Side-chain requirements of a nanobody directed at a PTS transporter EIIB subunit

A surface that mixes exposed nonpolar groups with charged and polar ones poses a chemical problem: a binder must cover the former without stripping the latter of water and leaving them unpaired. Such a surface, formed largely of strands and loops, was examined on the PTS transporter subunit EIIB from Bacillota. All structures and binding effects here were calculated, and only experiment could confirm them.

Target sequence: MNDKELAKKIYDLVGGSENIDSAMYCATRLKVMVRDKSKVKIKEIENLPKVKGSFFNAGQYQIILGTGLVDKVYDEFAPLLKGSSSSGEPTTKKF

Starting nanobody: QVQLQESGGGLVQAGGSLRLSCAASGSIYIIIESGWYRQAPGKQRELVAAIYHYESADYANSVKGRFTISRDNAANTVYLQMNSLKPEDTAVYYCNVIAGDYDEGAYEYWGQGTQVTVSS

Predicted structure:
């Protein structure tokens, strides 16, 4: 599964544009602010290849991808949000 | 509530070794991710190493082959073995832990930092 396919599956499994307020990333994790936590298919996301785990922190869903992958997946994930009005986080060097 | 206690820092000559430890205590159901970050004066905090579920690990390029992250799940302790130390490794090293509480979800915790100084 390439990074674009992985990003698309994550996008769909967190509930798509209807459920995503914003996204950003840190050194190891993709971070997605969701509207309704119950729409996130956590088990399916954790079963995706290269996903090392996930958790919620105060309504923000965080998906552990590890260094070297997370930035690539974010670059494919962010364009999917432009059809909503919720994307806007800058890339790289922000923790 | 989780508390982190770092130890093992200090002054060492170039080429030497140190082992950092970070013990997590408190209400811990599961540790999801542990890591070591470092910050040198005037620089941004950067990831040094992370260890994930199932013991997979990532390293910064500058430390690959010299540093090893490991953990003891029974002791809720993460380690950073630092070999072949260089003056460029001089920084404050911070432990970072993502831990689940029994009924409260998961949270990110940071240690207070331990100084590592590598002299030439």
């Amino acid at each position: 599964m390439n990074d674009k396919e992985l990003a698309k599956k994550i996008y769909d499994l967190v509930g798509g544009s209807e459920n995503i307020d914003s996204a950003m990333y840190c050194a190891t994790r993709l971070k997605v602010m969701v509207r309704d936590k119950s729409k996130v298919k956590i088990k399916e996301i954790e079963n995706l290849p290269k996903v090392k785990g996930s958790f919620f922190n105060a309504g923000q869903y965080q998906i552990i991808l590890g260094t070297g992958l997370v930035d690539k997946v974010y670059d494919e994930f962010a364009p999917l949000l432009k059809g909503s009005s919720s994307s806007g986080e800058p890339t790289t060097k922000k923790f | 509530q989780v508390q982190l206690q770092e130890s093992g820092g200090g002054l060492v000559q170039a080429g030497g070794s140190l082992r950092l430890s970070c013990a997590a205590s408190g209400s811990i159901y599961i540790i999801i991710e542990s890591g070591w970050y470092r910050q040198a004066p005037g620089k941004q905090r950067e990831l040094v190493a992370a260890i994930y579920h199932y013991e997979s690990a990532d390293y910064a390029n500058s430390v690959k082959g010299r540093f090893t992250i490991s953990r003891d799940n029974a002791a809720n302790t993460v380690y950073l073995q630092m070999n072949s130390l260089k003056p460029e490794d001089t920084a404050v090293y911070y432990c970072n832990v993502i831990a689940g509480d029994y009924d409260e979800g998961a949270y990110e915790y940071w240690g207070q930092g331990t100084q590592v100084t590598v002299s030439s």

Residues are numbered sequentially along each chain, not by an antibody scheme. Every substitution was made in the nanobody, and each candidate was compared with the reference, the best design up to that point.

1. E33F/Y107S replaced Glu33 in CDR1, which hydrogen-bonded to target Thr28 and formed a salt bridge with Arg29, and Tyr107 in CDR3, which grazed target Asn57. The candidate was predicted to bind worse and could not be placed reliably. Phenylalanine can supply neither of the glutamate's polar interactions, a plausible cost, although the substitutions were not tested separately.

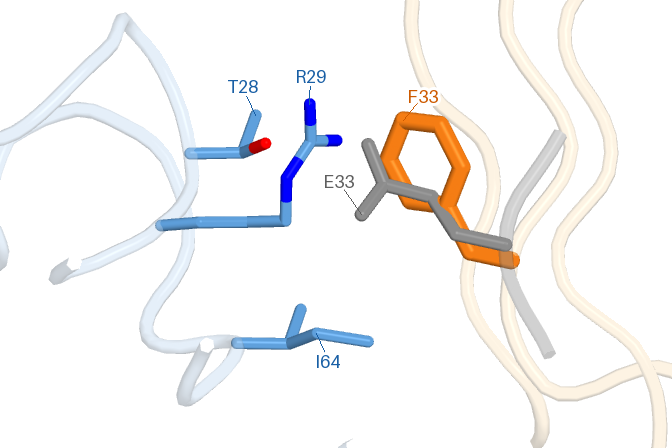
E33F near target Thr28, Arg29 and Ile64, with the old side chain gray, the new one orange and target residues blue. Each close-up shows one of several predicted models, with close polar atoms joined by dashes; the text follows the consensus of the predictions, so the two can differ.

2. I98L altered a CDR3 isoleucine that rested against target Arg29 and Phe55. A weaker binder was expected, and no dependable pose emerged. Leucine differs only in where it branches, which suggests that shape mattered here as well as hydrophobicity.

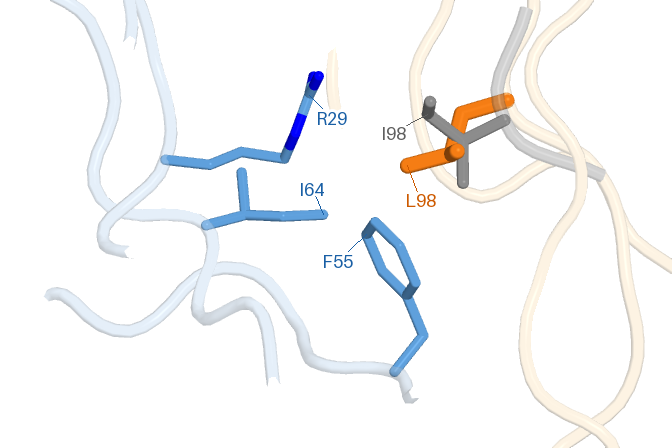
I98L with target Arg29, Phe55 and Ile64.

3. S56N enlarged a CDR2 serine in marginal contact with target Lys52. This candidate was predicted to bind worse, with an uncertain placement. So light an original contact did not explain the loss.

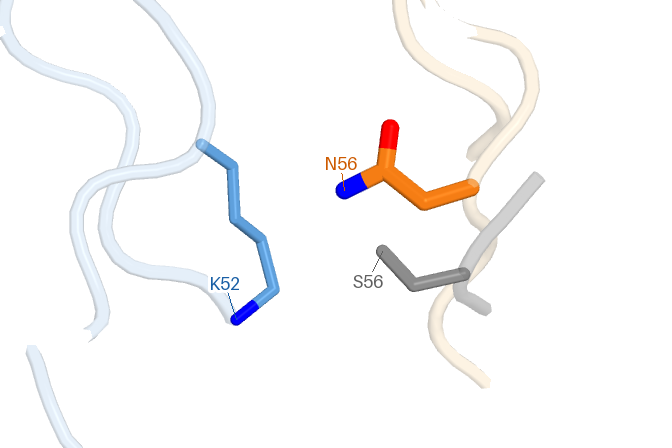
S56N beside target Lys52.

4. Y52F removed the hydroxyl from Tyr52 in CDR2, which lay against target Thr28, Lys52 and Ile64. The result was expected to be a weaker binder, and its pose was unresolved. The hydroxyl may have suited these partly polar surroundings, although no hydrogen bond had been identified for it.

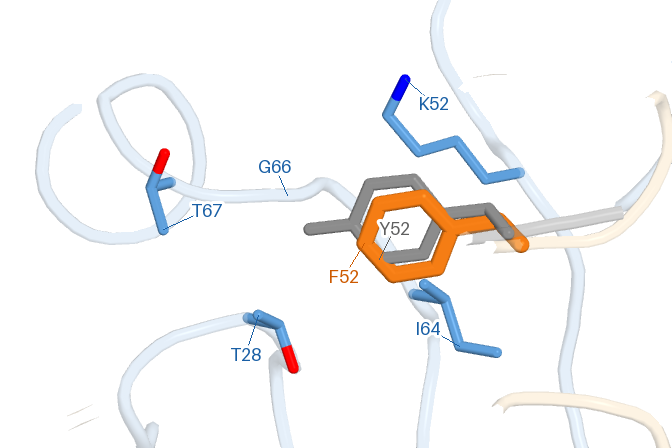
Y52F with target Thr28, Lys52 and Ile64.

5. Y52K/Y107F exchanged the same tyrosine for lysine and removed the hydroxyl from Tyr107, at the edge of target Asn57. The pair was predicted to bind worse, and no convincing complex formed. Losing the ring and bringing a positive charge near target Lys52 could both have hurt, but Y107F may also have contributed.

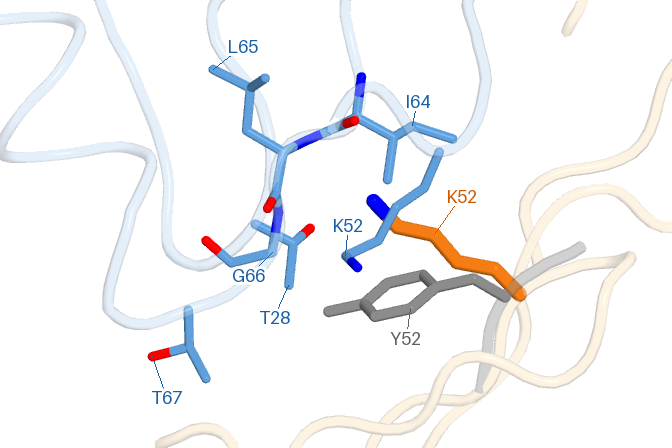
Y52K, laid onto the earlier design's pose, near target Thr28, Lys52 and Ile64.

6. D58F replaced Asp58 in CDR2, which touched target Thr67 and hydrogen-bonded to its backbone. A far weaker binder was expected, with no trustworthy pose. A phenyl ring cannot reproduce that bond and may have crowded the target loop.

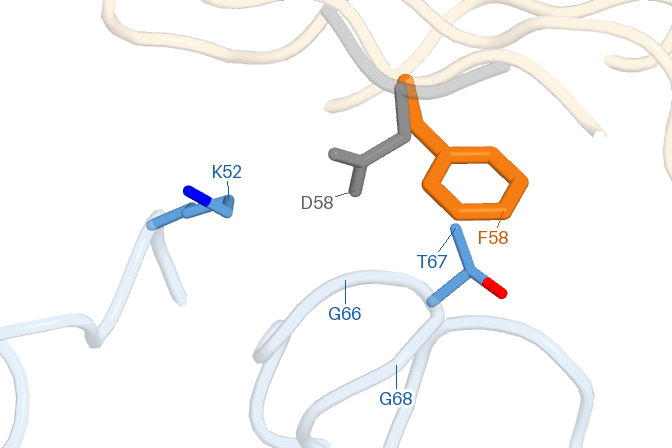
D58F, laid onto the earlier design's pose, near target Gly66, Thr67 and Gly68.

7. D58S put a small polar residue at the same contact with target Thr67. The candidate was predicted to bind worse, and its orientation remained doubtful. Serine can form hydrogen bonds, but probably lacked the reach or charge of aspartate.

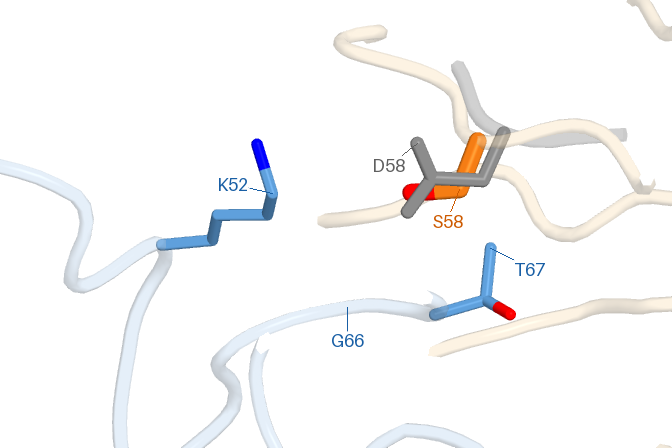
D58S with target Lys52, Gly66 and Thr67.

8. I98F introduced an aromatic ring where isoleucine met target Arg29 and Phe55. It was expected to be a much weaker binder and had no settled position. Together with I98L, this implied a closely fitted space that tolerated added bulk even less than altered branching.

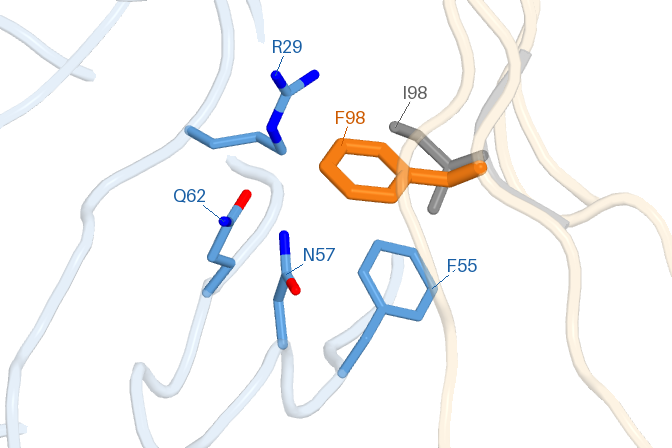
I98F with target Arg29, Phe55, Asn57 and Gln62.

9. Y52M/A106W changed both the tyrosine against target Thr28, Lys52 and Ile64 and a CDR3 alanine against target Phe55. This combination was predicted to bind worse, without a reliable pose. Methionine may have substituted poorly for a flat ring, or tryptophan may have been too large; the effects could not be separated.

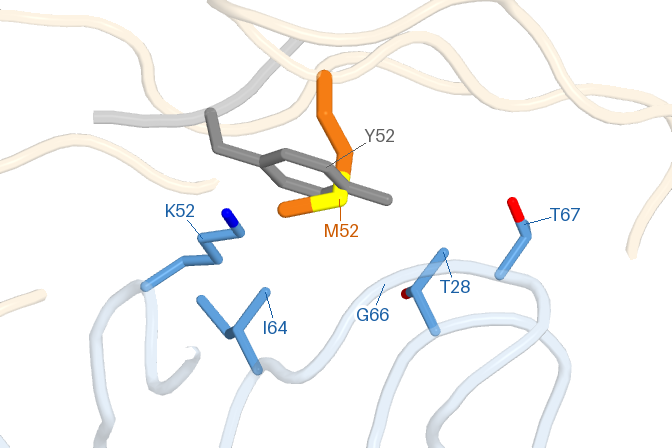
Y52M with target Thr28, Lys52 and Ile64.

10. D58W placed the largest side chain where aspartate bonded to the backbone of target Thr67. The candidate was predicted to bind far worse and could not be positioned with confidence. As with phenylalanine, bulk probably compounded the loss of the carboxylate.

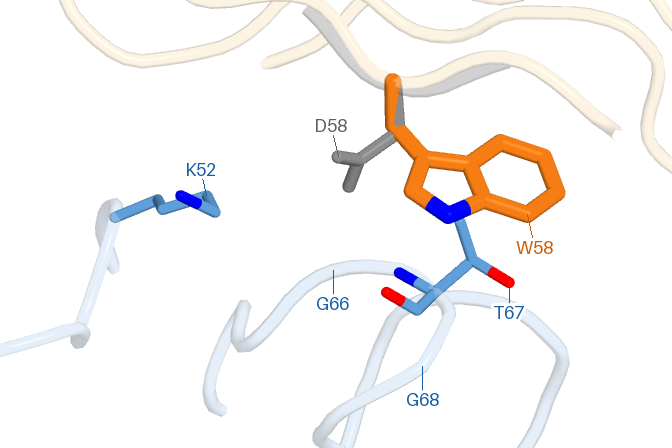
D58W, laid onto the earlier design's pose, near target Gly66, Thr67 and Gly68.

11. H53L/E104Y replaced His53 in CDR2, which brushed target Lys52, and Glu104 in CDR3, which had no persistent target contact. The candidate was expected to be a stronger binder and became the reference. Leu53 still only brushed Lys52, and Tyr104 found no consistent partner in this model. The contacts thus left the gain unexplained, and neither substitution could be credited alone.

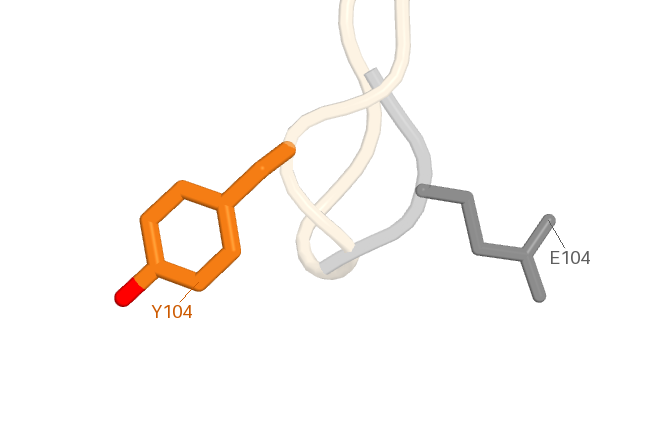
E104Y, with the old binder laid onto the new pose and no target residue close enough to draw.

12. Y52N put a short amide in place of the ring contacting target Thr28, Lys52 and Ile64. Relative to the new reference, it was predicted to bind much worse, and its pose was indeterminate. Polarity alone evidently did not suffice, just as the ring alone had not in Y52F.

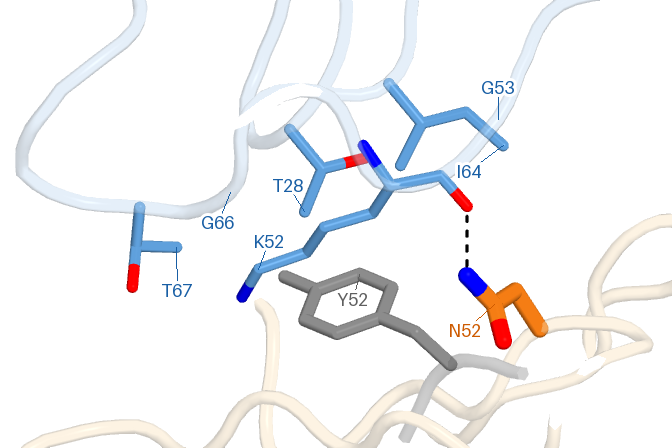
Y52N with target Thr28, Lys52 and Ile64.

13. S56I/D58S altered the serine bordering target Lys52 and the aspartate bonded to target Thr67. A far weaker binder was expected, and no credible arrangement was found. D58S had already been unfavorable alone; isoleucine may have added to the cost, although the reference had since changed.

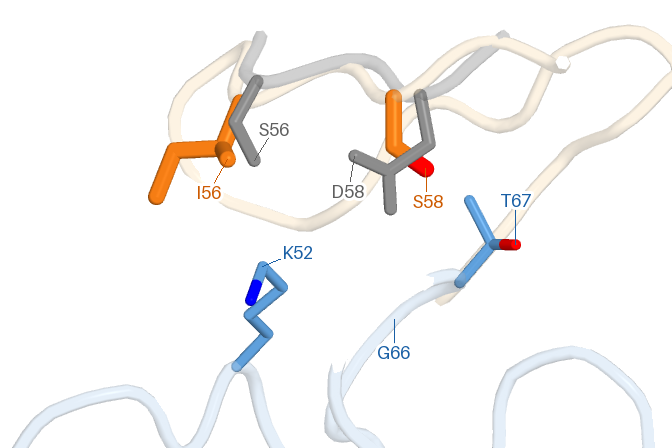
D58S and S56I near target Lys52, Gly66 and Thr67.

14. I32L moved the branch point of a CDR1 side chain lying against target Phe55. This candidate was predicted to bind better and was carried forward as the reference. Leucine kept the contact with Phe55, perhaps fitting the ring more comfortably. The same exchange had been unfavorable at position 98, so the preference appeared to depend on local geometry.

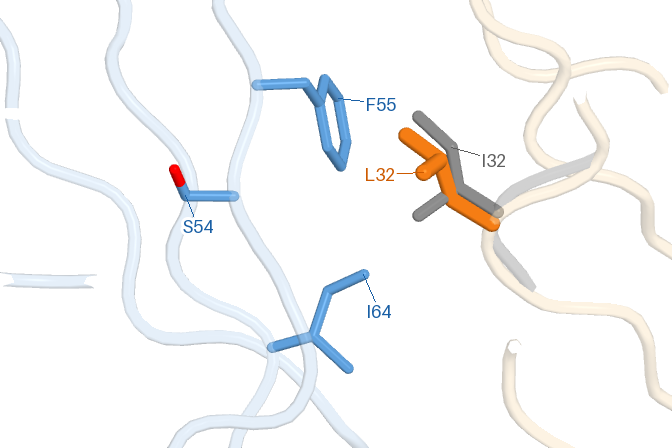
I32L with target Ser54, Phe55 and Ile64.

15. A106T enlarged Ala106, which in the current reference touched target Phe55 and hydrogen-bonded through its backbone to target Phe56 and Asn57. Predicted binding was essentially unchanged, and alanine was retained. Threonine still met Phe55, but the backbone bonds were no longer seen; its extra surface may have offset their loss.

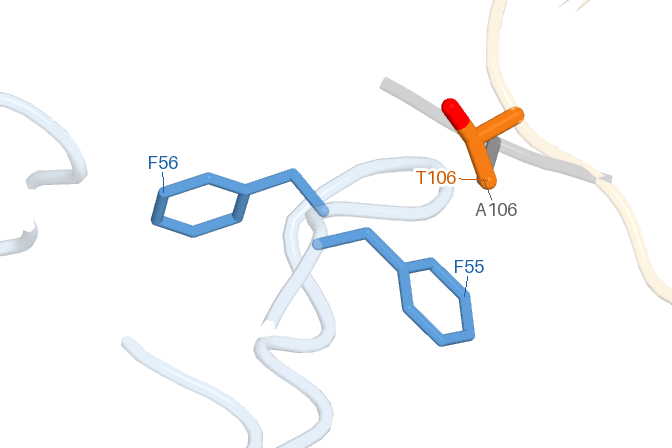
A106T beside target Phe55 and Phe56.

16. E108I replaced a CDR3 glutamate that formed a salt bridge with target Arg29. The candidate was expected to be a stronger binder and became the reference. Ile108 gave up the salt bridge and settled against target Phe55. Covering that ring was probably worth more than the ion pair, particularly as the binder's Glu33 still paired with Arg29.

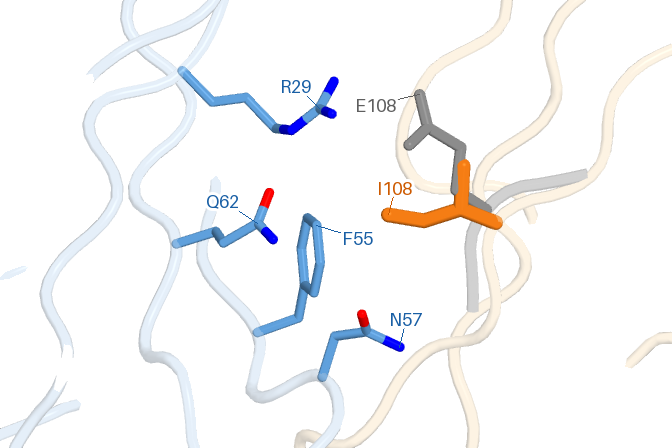
E108I with target Arg29, Phe55, Asn57 and Gln62.

17. A50R introduced a long cationic side chain at a CDR2 alanine that just reached target Thr28. It was predicted to bind far worse, with no well-defined pose. The alanine's light contact may have concealed a space too tight for arginine or unsuited to its charge.

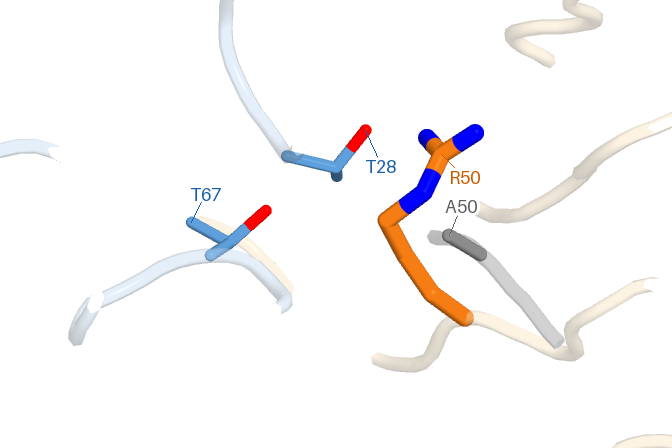
A50R near target Thr28 and Thr67.

18. G100R added a side chain to a CDR3 glycine that had no lasting target contact. The candidate was expected to bind about as well as the reference and was not adopted. Arg100 hydrogen-bonded to the backbone of target Ser54, and the binder's Ile108 gained contact with target Asn57. However, Tyr104, which in the reference now reached target Ile42, lost that contact, and both Tyr104 and Ala106 lost their backbone bonds to target Phe56. The gains and losses appeared to cancel.

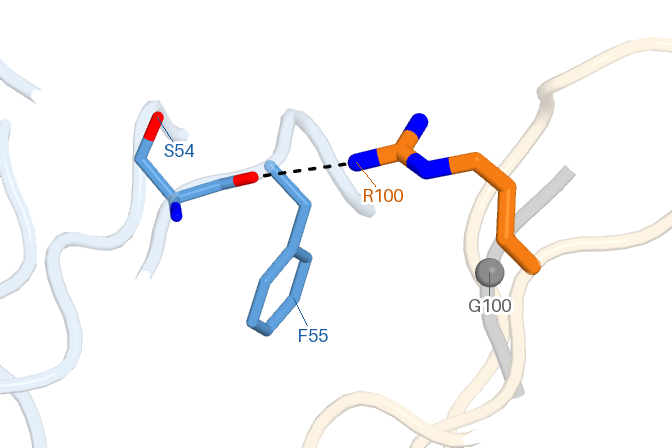
G100R beside target Ser54 and Phe55.

The best design overall carried I32L/H53L/E104Y/E108I. It was predicted to bind far better than the starting nanobody, and its interface was modelled with confidence.

Final nanobody: QVQLQESGGGLVQAGGSLRLSCAASGSIYIILESGWYRQAPGKQRELVAAIYLYESADYANSVKGRFTISRDNAANTVYLQMNSLKPEDTAVYYCNVIAGDYDYGAYIYWGQGTQVTVSS

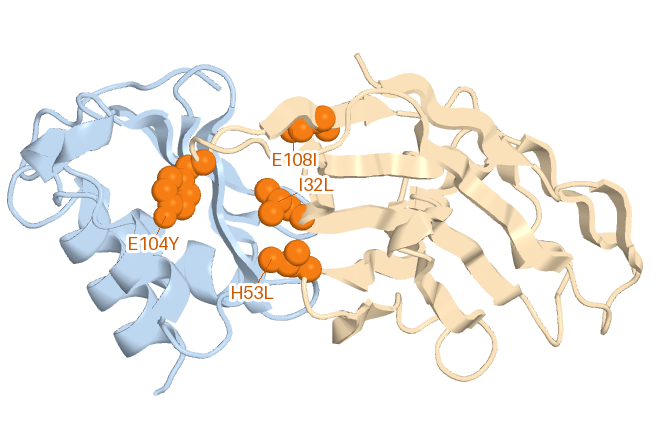
The final complex, with the target pale blue, the binder pale orange and side chains differing from the start as orange spheres.

The predictions favored a close-fitting aliphatic cover for target Phe55, supplied by the binder's Leu32, Ile98, Ala106 and Ile108, with threonine tolerated at position 106. Beside it, Glu33 provided a carboxylate for target Thr28 and Arg29, whereas the glutamate at position 108 was better replaced. Tyr104 met target Ile42 and, with Ala106, formed backbone bonds to the strand at Phe56, although its individual benefit was never isolated. Elsewhere, the models preferred tyrosine at position 52, with both ring and hydroxyl, against target Thr28, Lys52 and Ile64, and aspartate at position 58 for the backbone of target Thr67. Framework Leu47, which was never varied, rested against target Ala27 and Thr67.

The predictions disfavored aromatic bulk at binder positions 58 and 98 and arginine at position 50, and argued against enlarging Ser56. Even conservative changes to Tyr52 and Ile98 were predicted to weaken binding, so these positions appeared to need a particular side chain rather than a general chemical class.